Interviewer: The target is barstar from Bacteroidota, an inhibitor of the ribonuclease barnase.

Its sequence is MEKQITIDGNRITSITSFYEEINRVFMTGEDWQLGNSLDAFNDLLYGGFGAIKSDEPVTLLWHNMDKSRQALGHAATRQYYEEKLLPESPFNKEHFREKLDELDRGEGQTYFDILLEIIADHPNIRLRPADE

The starting minibinder is SEREERREYAEIMRDFFRELKSKGLSQEEILKEMRELVAKISENSDVYKPSNFDYDVDGYFKLK

Computed backbone of the complex, before any changes:
Amino acid sequence: MEKQITIDGNRITSITSFYEEINRVFMTGEDWQLGNSLDAFNDLLYGGFGAIKSDEPVTLLWHNMDKSRQALGHAATRQYYEEKLLPESPFNKEHFREKLDELDRGEGQTYFDILLEIIADHPNIRLRPADE
Amino acid sequence: SEREERREYAEIMRDFFRELKSKGLSQEEILKEMRELVAKISENSDVYKPSNFDYDVDGYFKLK
Repeated sequence: MEKQITIDGNRITSITSFYEEINRVFMTGEDWQLGNSLDAFNDLLYGGFGAIKSDEPVTLLWHNMDKSRQALGHAATRQYYEEKLLPESPFNKEHFREKLDELDRGEGQTYFDILLEIIADHPNIRLRPADE
Repeated sequence: SEREERREYAEIMRDFFRELKSKGLSQEEILKEMRELVAKISENSDVYKPSNFDYDVDGYFKLK
């Protein structure tokens, strides 16, 4: 039976708490943690550090996934892009302005949608929702 | 492929980060070395160019 790792959606109420849950679940065996970075989350899913061995087949069981979808929805995503656009931010302002405009037109992905897309790019990871 | 290239660089970054931690470098020293590594990778590949990151290298790792 392939390895099963559980993400507790009851703990996820914001982007920050999402990464807290990821660190709790995946990084307990490490003496460091991931930051709040989509790139770090993407790289975690390759395996080789944290709870996943390199390219190891894993079932991700996501409890209360609908709650997470709501918590990481339009409002959270809008705030995320606004933070990237702050004057002191080092990020590509043109890129994040485009993303914010897309979101405001109803054409963009939510933060949750982006997470799903990242997970889907890793064939070793099988995502399974559970509303318990 | 781009996914395989990203995977290989992620492994290099992780292994280097672990090496630096094992040598007892300060947090500032570790981040300096990791920024230099990412800059080097970016000279040869698009996988870590700023337009492809939502955080710089300082936001990728959190030291306990």

Where does it sit?

Designer: On an acidic surface around the target's D39, D43 and Y46. The binder's first helix lays arginines along it, while its closing loop pairs backbone to backbone with target Q33 and G35. All structures and binding effects here are computed estimates, untested by experiment.

Interviewer: What does R6V/R7W do to the strength of the complex?

Designer: It is predicted to weaken it greatly, leaving no reliable pose. These first-helix arginines form salt bridges, R6 with target D39 and D43, and R7 with target D55. Neither replacement is charged, which probably matters, though their effects can't be separated.

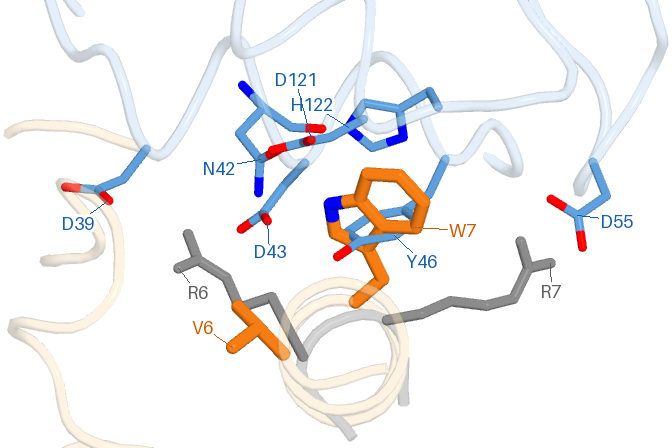
R6V/R7W on the earlier pose near target D39, D43 and D55, with old side chains gray, new ones orange and target residues blue. In every panel, a dashed line is a polar contact in that particular model; only those that persist from model to model count as bonds in the text.

Interviewer: Does R6Y alone disrupt association with the target?

Designer: Yes, in the prediction. Tyrosine still rests against target Y46 and hydrogen-bonds to target N42, but both salt bridges go. A neutral ring seems a poor substitute beside these acids.

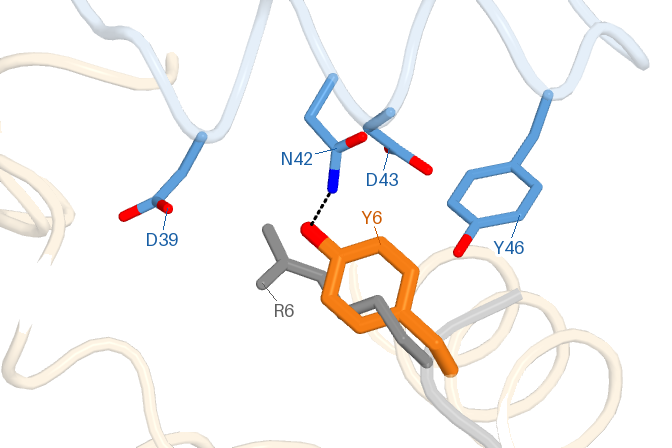
R6Y with target D39, N42, D43 and Y46.

Interviewer: With R6A/D54E/K62E, would the complex be more or less stable?

Designer: Less stable, as modeled. Alanine loses R6's salt bridges. In the loop, E54 only grazes target F96, where D54 packed, while E62 keeps its backbone pairing with target Q33. Removing positive charge opposite an acidic surface may be the cost.

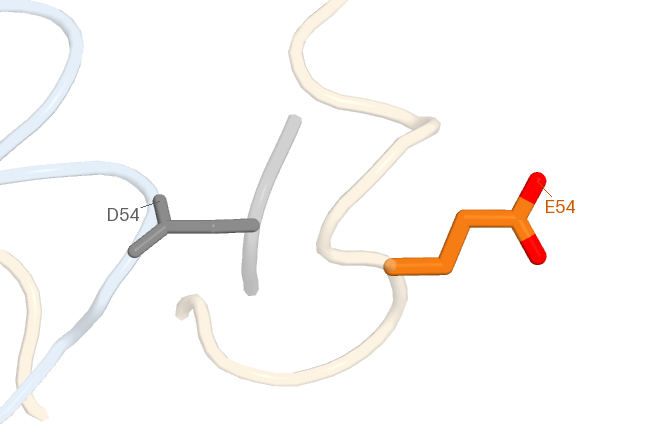
D54E, with no target residue close enough to draw.

Interviewer: Would R3L/F17V/Y55L strengthen the grip?

Designer: No, the predicted grip is far weaker, and the pose is uncertain. In the first helix, R3 hydrogen-bonds to target D121 and H122, and F17 lies against target W32; the loop's Y55 makes only glancing contact. Any of the three changes could contribute.

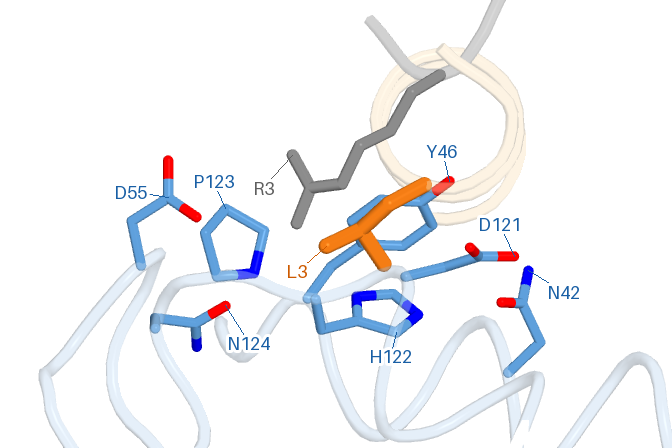
R3L on the earlier pose near target Y46, D121 and H122.

Interviewer: Does F53R compromise binding relative to the best design so far?

Designer: No, it's a large predicted improvement, and we keep it. This loop position moves from target D39 to N92. Binder R7 gains packing on target G47 and G48, although R6 lets go of D39. Removing a hydrophobic ring from beside an acid may let the loop settle better.

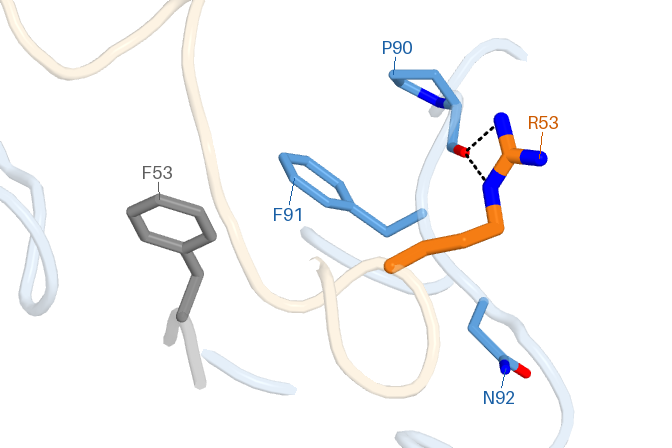
F53R with target P90, F91 and N92.

Interviewer: Is N52K an upgrade on that design?

Designer: No, it's a predicted sideways move, so N52 stays. The asparagine lies against target N92 and H95, whereas lysine finds no lasting partner. Those loop contacts seem dispensable.

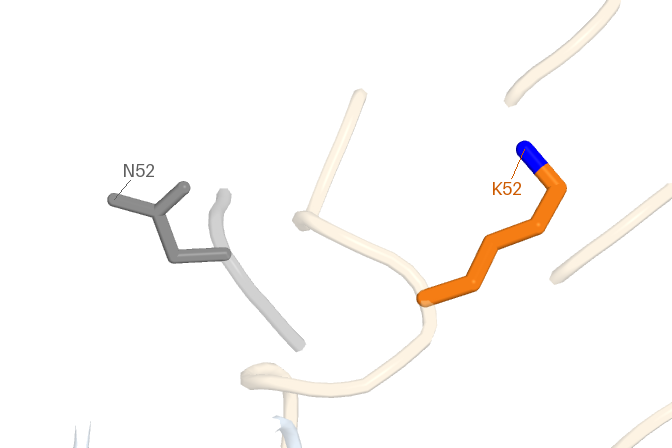
N52K, with no target residue within drawing range.

Interviewer: What does N52S do to the complex?

Designer: Nothing notable in the prediction, and it isn't kept. The smaller serine just brushes target H95, while binder R53 picks up target I114. Again, this side chain appears to matter little.

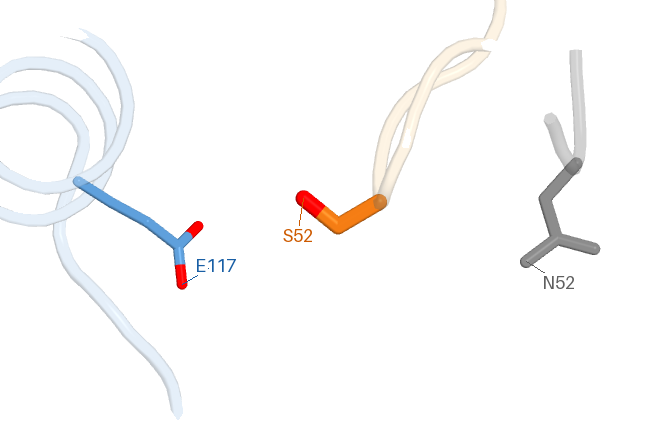
N52S with target E117.

Interviewer: Does R6Y/R7E/Y48G disrupt association?

Designer: Yes, severely in the model, and the pose shifts. The helix loses its salt bridges from R6 to target D43 and from R7 to target D55, and E7 ends up near target D121, where repulsion is likely. Glycine also removes the loop's Y48 hydrogen bond to D43.

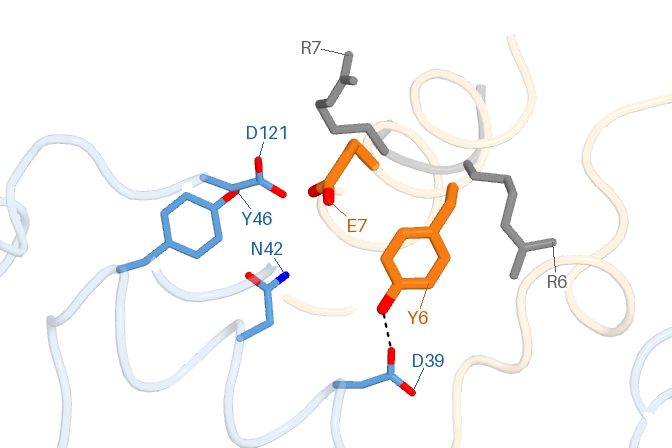
R6Y/R7E with target D39, N42, Y46 and D121.

Interviewer: Would K62V make the complex more or less stable?

Designer: Less stable, by prediction. Valine preserves both backbone pairing and packing with target Q33, so local contacts don't explain it. Lysine's charge may help over a longer range.

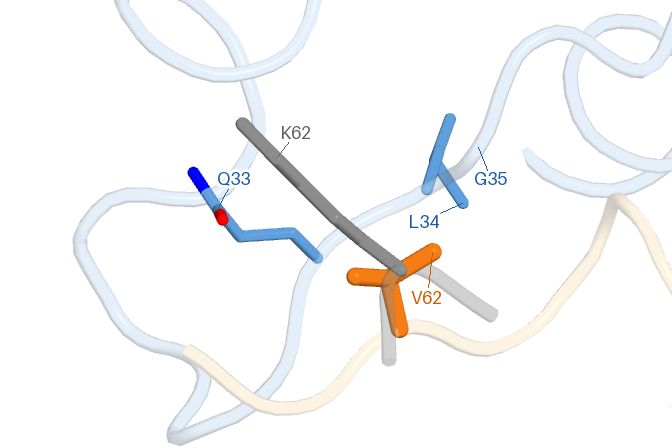
K62V with target Q33, L34 and G35.

Interviewer: Would R53D strengthen the grip?

Designer: No, predicted binding stays roughly level, and R53 remains. Aspartate gives up the contact with target N92 and makes no lasting new one. Since the opposite charge does as well, the earlier gain may owe more to losing phenylalanine than to adding arginine.

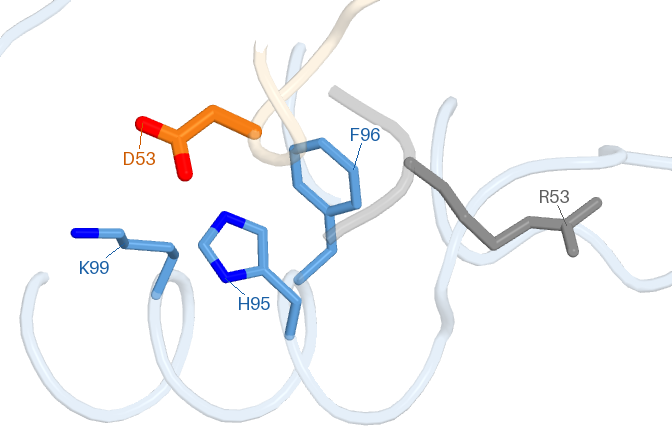
R53D with target H95, F96 and K99.

Interviewer: Does D54Q/G59T compromise binding?

Designer: Yes, it is expected to. In the loop, Q54 swaps a hydrogen bond to target H95 for packing on N92. G59 pairs with the backbone of target G35 and N36, but threonine retains only N36. Either loss could matter.

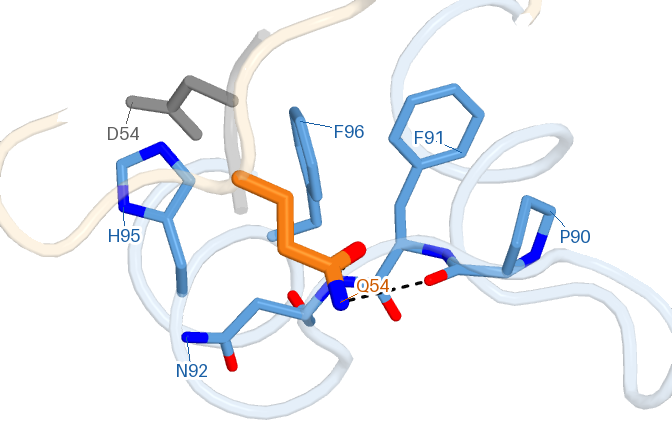
D54Q with target F91, N92 and H95.

Interviewer: Is R18S/D56Q/K62F an upgrade?

Designer: No, a predicted downgrade. On the first helix, serine reduces the salt bridge with target D31 to a hydrogen bond and loses target W32. In the loop, Q56 drops a salt bridge to target K84, while F62 still pairs with target Q33. This mutant can't single out a cause.

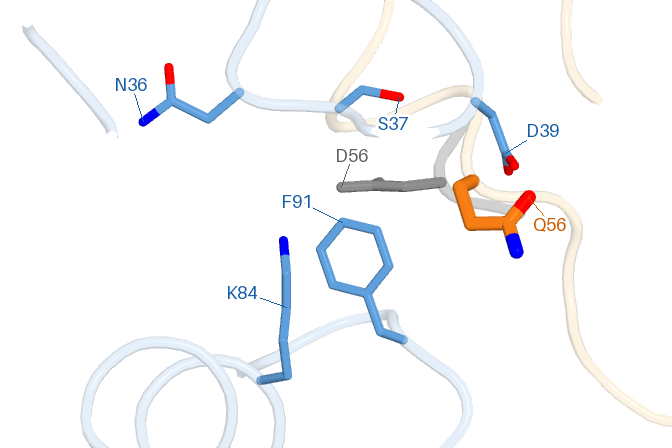
D56Q with target D39, K84 and F91.

Interviewer: What does R18Y do to the complex?

Designer: It weakens it in the model. Tyrosine still packs against target D31 and W32, and hydrogen-bonds to E30 and D31, but the salt bridge is gone. That suggests this acidic patch prefers a positive partner.

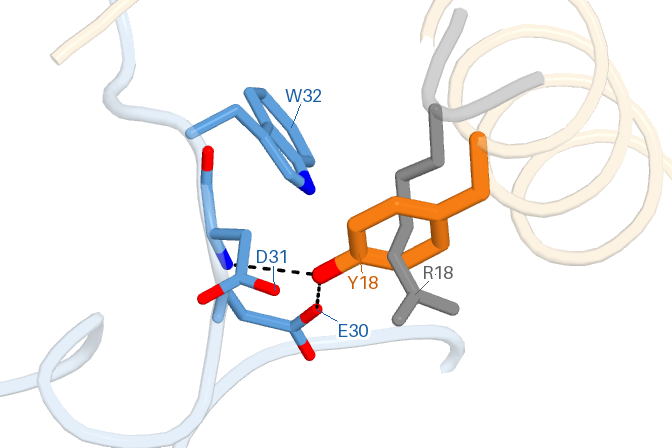
R18Y with target E30, D31 and W32.

Interviewer: Does E36K/D56Q/G59S disrupt association?

Designer: No, predicted association improves, and this becomes the best design so far. Position 36, on the second helix, has no lasting target contact either way, though lysine may suit the target's overall charge. Q56 again loses target K84 but keeps F91. S59 gives up target G35, holds N36 and adds packing on F91. Binder D54 gains hydrogen bonds to target S37 and L38. The credit belongs to the set.

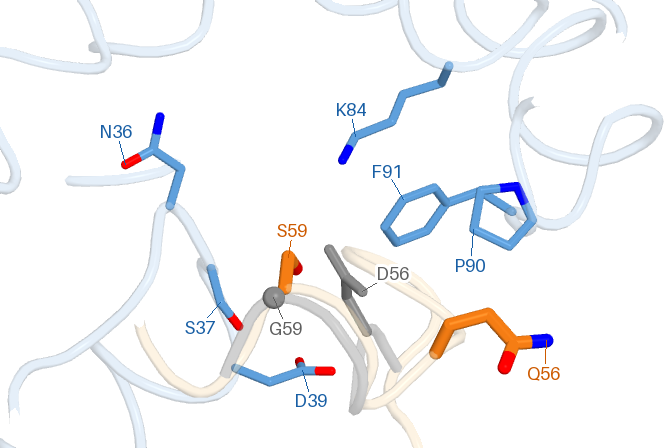
D56Q/G59S with target N36, K84 and F91.

Interviewer: With R53L/K62E added, is the complex more or less stable?

Designer: Much less stable, as computed. In the current design, R53 forms salt bridges with target E117 and D121 and lies against L38 and I118. Leucine loses all that, and binder D54 slips off target S37. E62 still pairs with target Q33 but reverses a charge. Arginine may matter more at 53 now, though both changes could contribute.

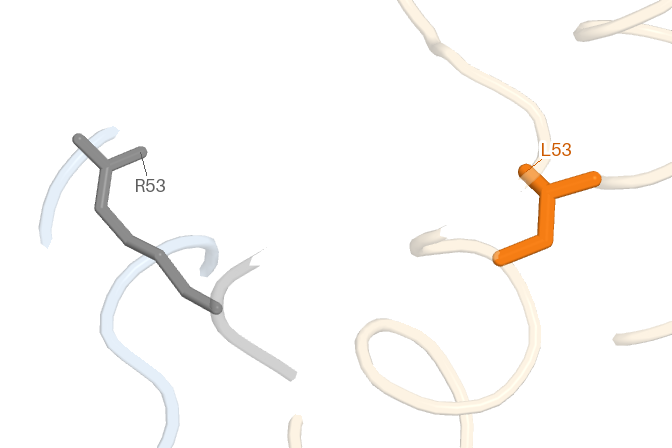
R53L, with no target residue near enough to show.

Interviewer: Would R3Y/E11I/R14E strengthen the grip?

Designer: No, the predicted grip weakens sharply. Along the first helix, Y3 keeps target Y46 but loses the salt bridge to D55, as does binder R7. I11 loses touch with target G48, and E14 trades target W32 for F49. Giving up two arginines is a plausible cause.

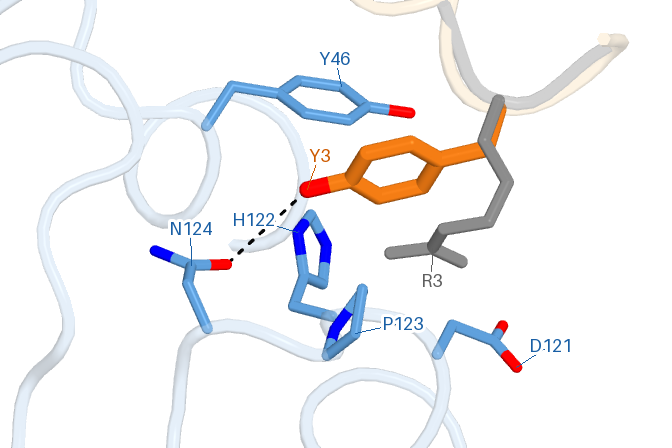
R3Y with target Y46, H122 and P123.

Interviewer: Does E11I/R18K compromise binding?

Designer: No, it's a predicted improvement, and both changes stay. I11 packs on target G48 as glutamate did, without the negative charge. K18 leaves target W32 but preserves the salt bridge to D31. The backbone of binder residues 52 to 54 also gains hydrogen bonds to target D39. Neither change is isolated.

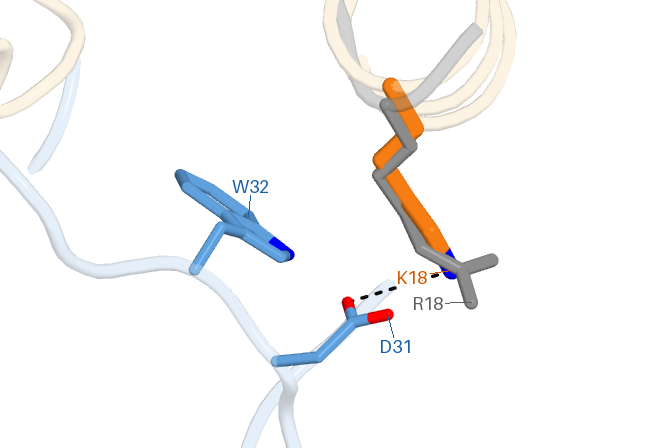
R18K with target D31 and W32.

Interviewer: Which design is best overall?

Designer: The one carrying E11I/R18K/E36K/F53R/D56Q/G59S, predicted to bind far better than the start, with a confidently modeled interface.

Its sequence is SEREERREYAIIMRDFFKELKSKGLSQEEILKEMRKLVAKISENSDVYKPSNRDYQVDSYFKLK

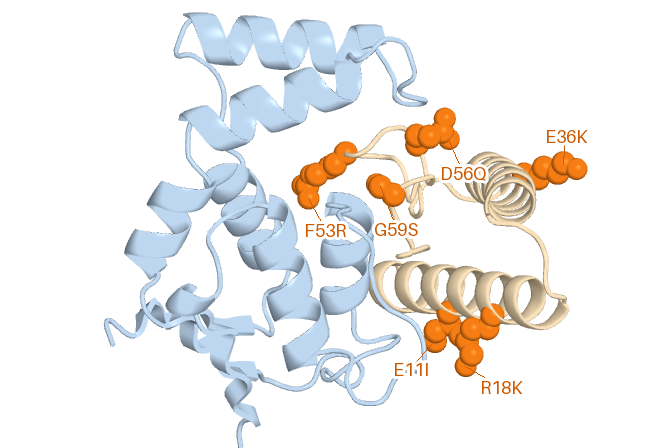
The final complex, with the target pale blue, the binder pale orange and changed side chains as orange spheres.

Interviewer: What does this target want from a binder?

Designer: The predictions favor a positively charged helix face: arginines at 3 and 7 beside target D55, at 6 against Y46 and at 14 near E30, with lysine or arginine at 18 for D31. Of these, only 6 and 18 have single changes to support them.

In the binder's loop, they favor arginine at 53 reaching target E117 and D121, with D54 hydrogen-bonding around S37 to D39. Tyrosines 48 and 60 meet target D43, and the backbone at 59, 60 and 62 pairs with target N36, G35 and Q33. Lysine is preferred at 62, while 52 seems tolerant. They argue against phenylalanine at 53, and against replacing the helix's target-facing positive charges with neutral or acidic side chains.